The target was a phage head-tail connector protein from Salimicrobium, possibly a single domain of it. The binding site lay mainly along its C-terminal stretch, where a helix gives way to a loop of basic and hydrophobic residues.

Target sequence: MEEQELVGEVMKRMQSNTEKHRDYIQTMVPDFLEIAEQQTNNSFHATMPRSVIQFIAGAIDHKLTVTPGVKSRSMGDVSYSYQTEYPKSLNKLLRPYKRVKLHG

Starting minibinder, 77 residues: SDWERPFRQNVNAARRVLAAYRTARAAGAPRSVIRELTRKLNIIRDFFRDRGADPAVPREARVVYRAYVRRIERALA

All structures and outcomes here were computed, so statements about binding describe the quality of a predicted interface, untested by experiment.

In the starting model, the binder's Asp2, Trp3 and Pro6 gathered around target Tyr97. Further along helix 1, Gln9 and Asn10 met the target loop from Lys98 to Val100. Helix 2 laid Phe47 against the same segment and Ile43 and Ile44 against target Leu102, while the following binder loop reached target Lys92, Arg95 and Pro96. Each step edited the best design so far, called the parent sequence, and was judged against it.

The first step, I43Y in helix 2, sent computed binding sharply down. The isoleucine had rested against target Leu102. Tyrosine kept that contact, spread onto Val100 and Lys101, and hydrogen-bonded to the Lys101 backbone. These additions did not explain the loss, although a bulky ring may have fitted less comfortably than a compact aliphatic group.

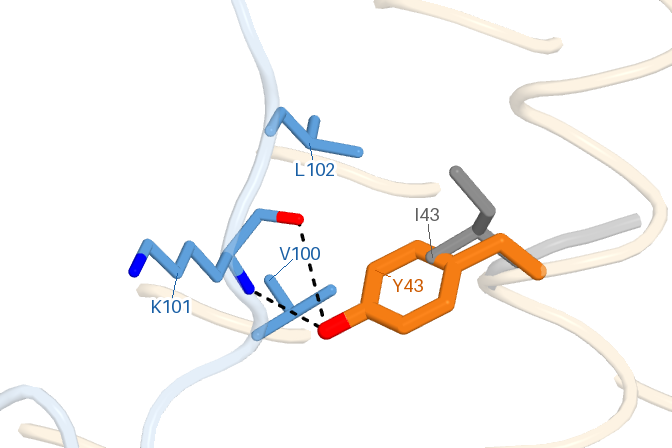
The I43Y edit beside target Val100, Lys101 and Leu102, with the old side chain in gray, the new one in orange and target residues in blue. These views use one predicted model apiece and draw its polar contacts as dashes; the description keeps to bonds found in a majority of the models.

D2E, in the binder's N-terminal loop, was predicted to be beneficial. Like the aspartate, glutamate lay against target Pro49 and Tyr97, but it also formed a salt bridge with Arg50 and a hydrogen bond to that residue's backbone. One extra methylene apparently brought the same charge within reach of a partner. Glu2 became part of the parent sequence.

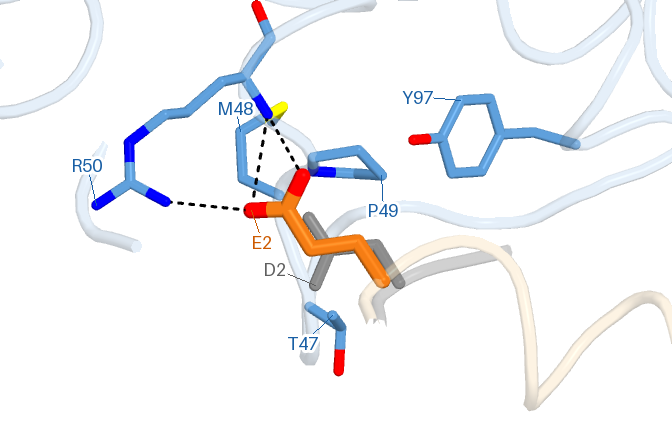
The D2E edit with target Pro49, Arg50, Tyr97 and their neighbors.

With N10D in helix 1, predicted affinity was far lower. Asn10 had hydrogen-bonded to the backbone of target Lys98 and Val100 while touching Arg99, and the edited binder could not be placed on the target with confidence. An amide can both donate and accept hydrogen bonds, whereas a carboxylate only accepts, so the missing donor was a plausible cause.

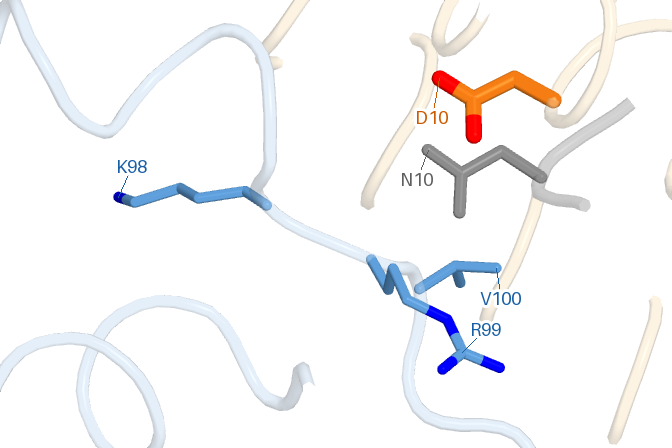
The N10D edit with target Lys98, Arg99 and Val100.

Next door, Q9E was predicted to be neutral. Glutamine had leaned on target Arg99 and hydrogen-bonded to it, and glutamate replaced those contacts with a salt bridge. The exchange seemed roughly even, perhaps because charged groups pay to shed water before they pair. The parent sequence kept Gln9.

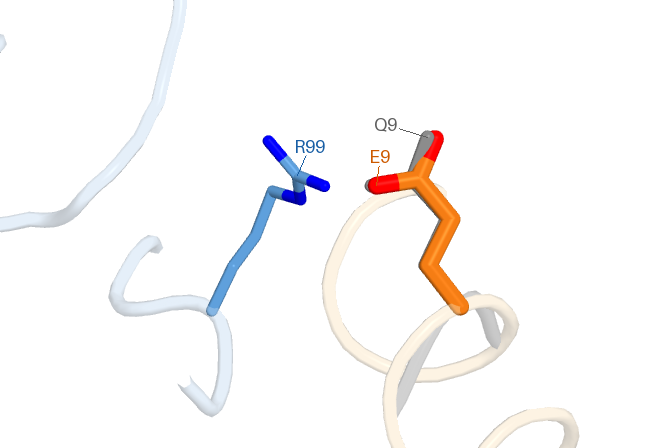
The Q9E edit next to target Arg99.

R51K, in helix 2, had a strongly negative predicted effect. The arginine had held a positive charge close to target Lys98, and lysine did the same. The edit therefore left a likely repulsion in place, and the contacts did not explain why it fared so much worse.

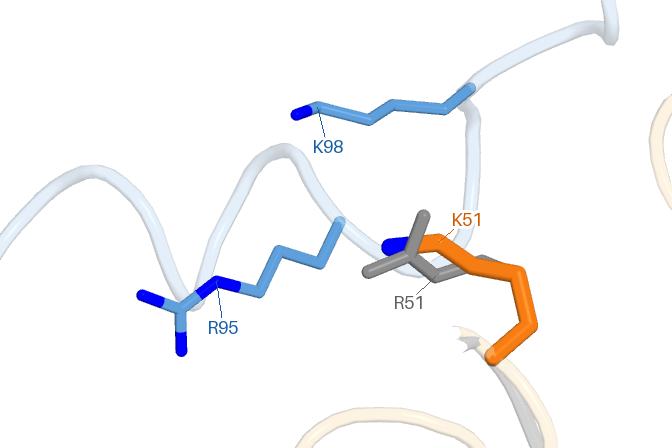
The R51K edit with target Arg95 and Lys98.

After A13R in helix 1, computed binding went down. Alanine had only grazed target Val100, whereas arginine lay across both Val100 and Leu102. Elsewhere, however, binder Gln9 lost its packing against target Arg99, and binder Pro58 its packing against target Pro96. Making room for the long side chain may have shifted the binder at a net cost.

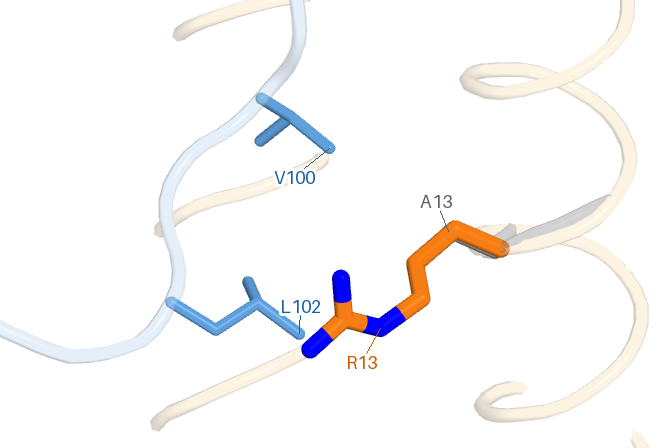
The A13R edit with target Val100 and Leu102.

A56V, in the loop after helix 2, was predicted to be strongly deleterious. Alanine had sat against target Lys92 and Arg95, while valine met Arg95 and Pro96 instead. Packing was also lost between binder Trp3 and target Tyr97, and between binder Pro58 and target Pro96. This suggested that a branched side chain here disturbed how the whole binder was seated.

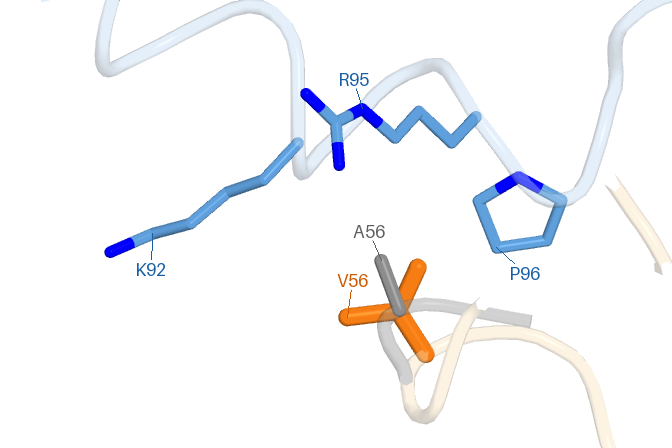
The A56V edit with target Lys92, Arg95 and Pro96.

I43W returned to helix 2 and gave much lower predicted affinity. Tryptophan hydrogen-bonded to the backbone of target Lys101 but gave up the isoleucine's contact with Leu102, and added packing of binder Asn10 against target Val100 did not compensate. Both aromatic replacements had now gained a backbone hydrogen bond and fared badly, which pointed to size and shape as the more important properties at this position.

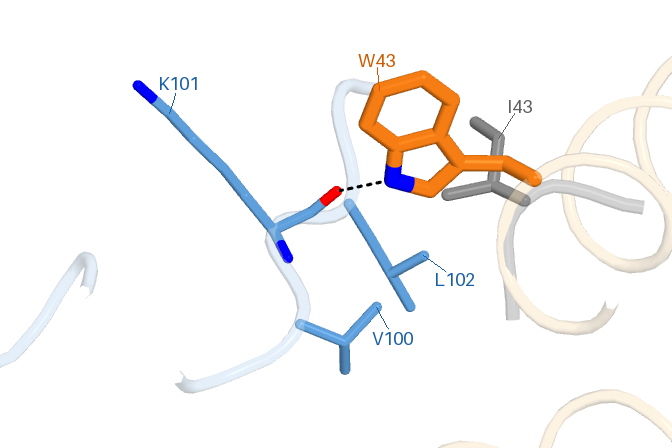
The I43W edit alongside target Val100, Lys101 and Leu102.

With Q9F in helix 1, computed binding went up. Phenylalanine gave up the glutamine's hydrogen bond to target Arg99 but still packed against that residue. An aromatic face can pair with arginine through cation-pi attraction and by covering its aliphatic stem, which may have been worth more than the polar contacts of either glutamine or glutamate. Phe9 joined Glu2 in the parent sequence.

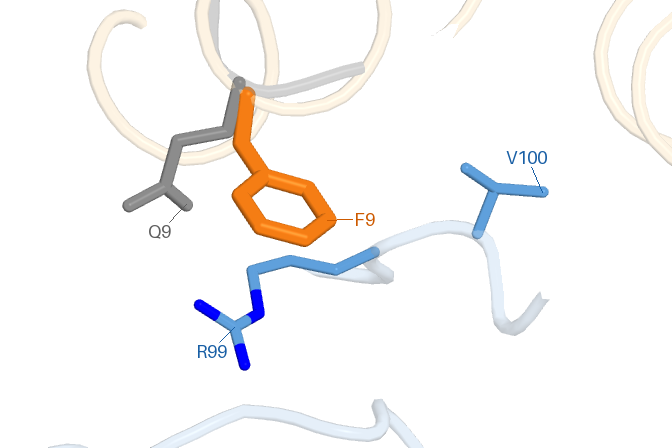
The Q9F edit with target Arg99 and Val100.

For F47Y in helix 2, the predicted effect was large and negative. Phenylalanine had covered target Lys98, Arg99 and Val100, and tyrosine lost the Lys98 contact. Binder Glu2 also lost its salt bridge to target Arg50, although binder Asn10 gained packing against target Val100 and binder Arg51 a hydrogen bond to the target's Arg95 backbone. The added hydroxyl probably could not be housed without rearranging the interface.

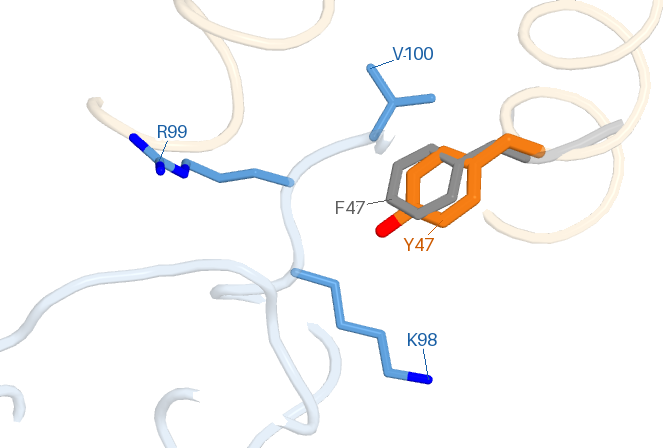
The F47Y edit with target Lys98, Arg99 and Val100.

P58E, in the loop after helix 2, drove computed binding far down. Proline had only brushed target Pro96 in the parent sequence, and glutamate found no lasting partner. Binder Trp3 came away from target Tyr97 and binder Ala56 from target Lys92, while binder Arg51 again bonded to the target's Arg95 backbone. Because proline restricts the backbone, its value may have lain in shaping the loop.

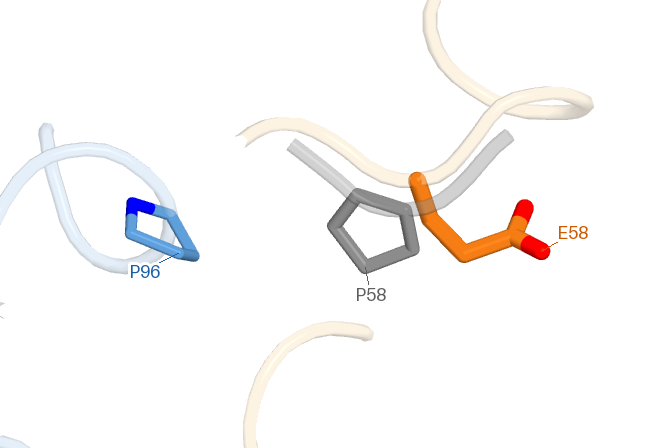
The P58E edit near target Pro96.

V69I, in helix 3, left predicted affinity about where it was. Neither valine nor isoleucine made sustained contact with the target, consistent with a conservative change away from the interface. The edit was not carried forward.

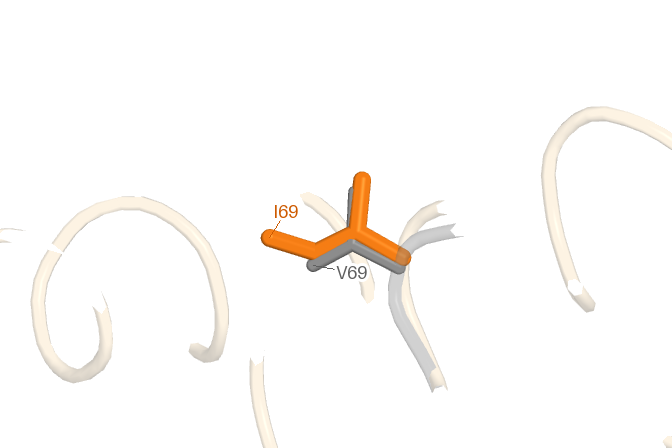
The V69I edit, with no target residue near enough to be drawn.

The next step combined F9Y and A13V in helix 1 and was predicted to be neutral. Tyrosine lay against target Arg99 as phenylalanine had, and valine turned alanine's light touch on target Val100 into packing against Val100 and Leu102. Each edit might have been harmless, or their effects might have cancelled. The parent sequence stayed as it was.

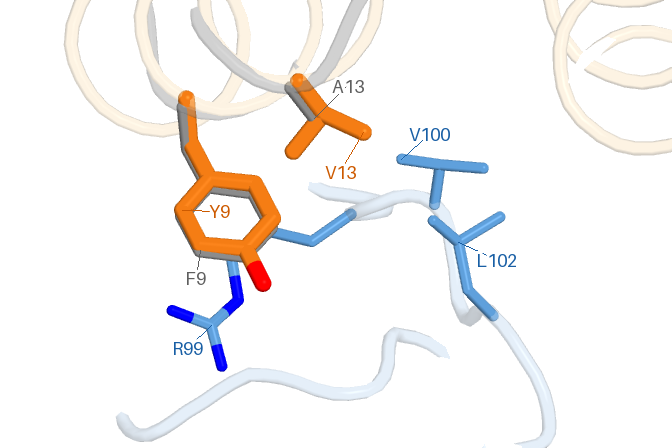
The F9Y and A13V edits with target Arg99, Val100 and Leu102.

R39P in helix 2, together with P58D in the following loop, was predicted to be highly deleterious. In the parent sequence, Arg39 had hydrogen-bonded to the backbone of target Leu102 and Pro58 had lightly touched target Pro96, but neither replacement held a contact. Binder Glu2 lost its salt bridge to target Arg50, while binder Arg51 picked up the bond to the target's Arg95 backbone. Placing a proline in a helix and removing one from a loop could each have distorted the binder, and this step could not separate the two.

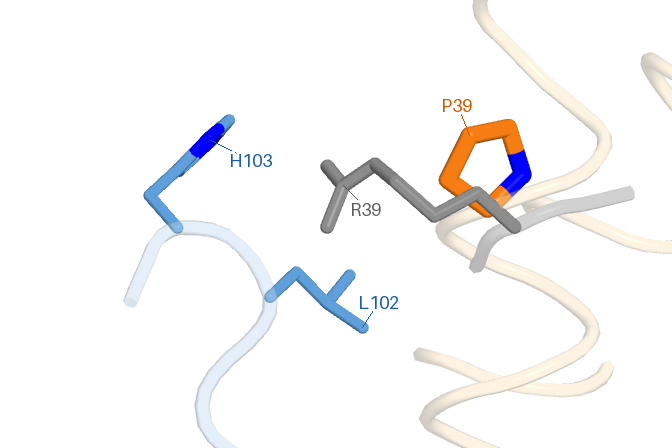
The R39P edit with target Leu102 and His103.

E4L, in helix 1, made little difference to computed binding. Neither the glutamate nor the leucine engaged the target steadily, which probably explained why so large a chemical change was tolerated. Glu4 was retained.

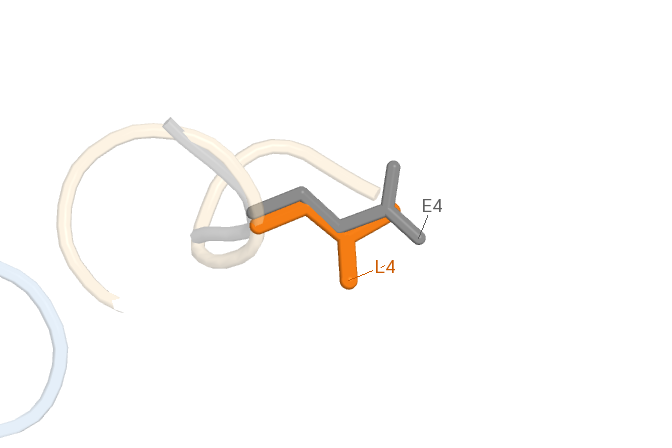
The E4L edit, with no target residue close enough to appear.

When R51Q in helix 2 was paired with E73K in helix 3, predicted affinity was higher, and both edits entered the parent sequence. Glutamine removed the positive charge near target Lys98 and hydrogen-bonded to the backbone of target Arg95, against which binder Val57 now also packed. Position 73 had no stable target contact before or after. Relief of repulsion was a reasonable explanation, since lysine at position 51 had kept the charge and arginine had made the same backbone bond in several poorer designs. Neither edit was tested alone, however, so the credit belonged to the pair.

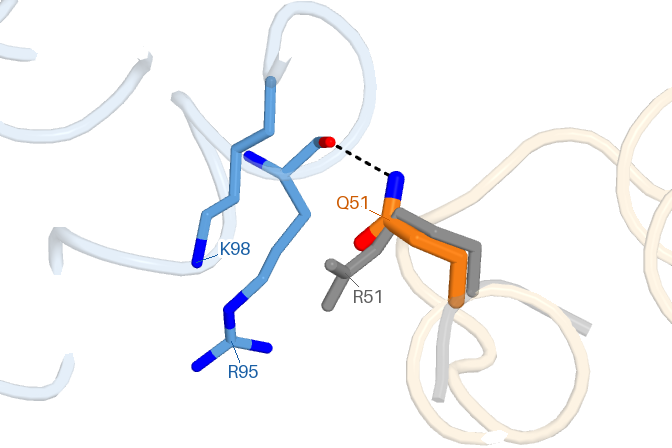
The R51Q edit with target Arg95 and Lys98.

The best design overall carried D2E, Q9F, R51Q and E73K. Its computed binding was far above that of the starting design, and its interface was predicted with confidence.

Final sequence: SEWERPFRFNVNAARRVLAAYRTARAAGAPRSVIRELTRKLNIIRDFFRDQGADPAVPREARVVYRAYVRRIKRALA

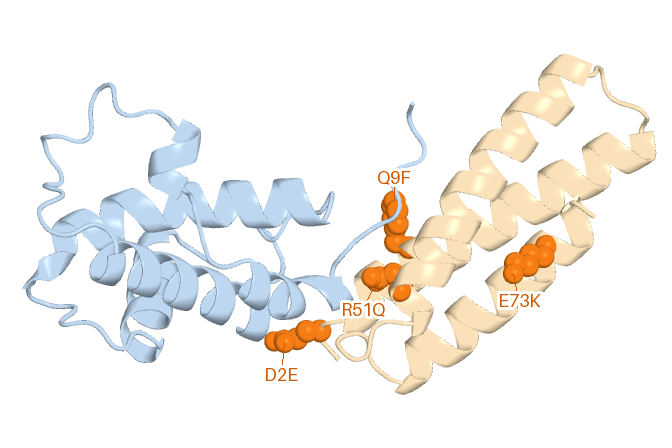
The whole final complex, with the target in pale blue, the binder in pale orange and the side chains that differ from the start as orange spheres.

Taken together, the predictions favored a binder that followed the target's C-terminal stretch with closely fitted hydrophobic groups and neutral amides. Binder Ile43 and Ile44 covered target Leu102, Phe47 lay along target Lys98 to Val100, and Trp3 and Pro6 met target Tyr97. An aromatic ring at position 9 suited target Arg99. The amide of Asn10 bonded to the target backbone, as did that of Gln51, which was favored in company with Lys73. Acidic side chains served at particular places, with Glu2 long enough to reach target Arg50 and Asp54 paired with target Arg95.

The predictions disfavored aromatic bulk at binder position 43, a hydroxyl on the ring at 47, aspartate at 10, arginine at 13 and lysine at 51, as well as proline at 39 combined with aspartate at 58. In the loop facing the target's helix, they preferred a small alanine to valine at 56 and a rigid proline to glutamate at 58. Although the site was rich in positive charge, adding an acid was not enough to raise predicted affinity, and new local contacts did not pay when established ones were lost elsewhere.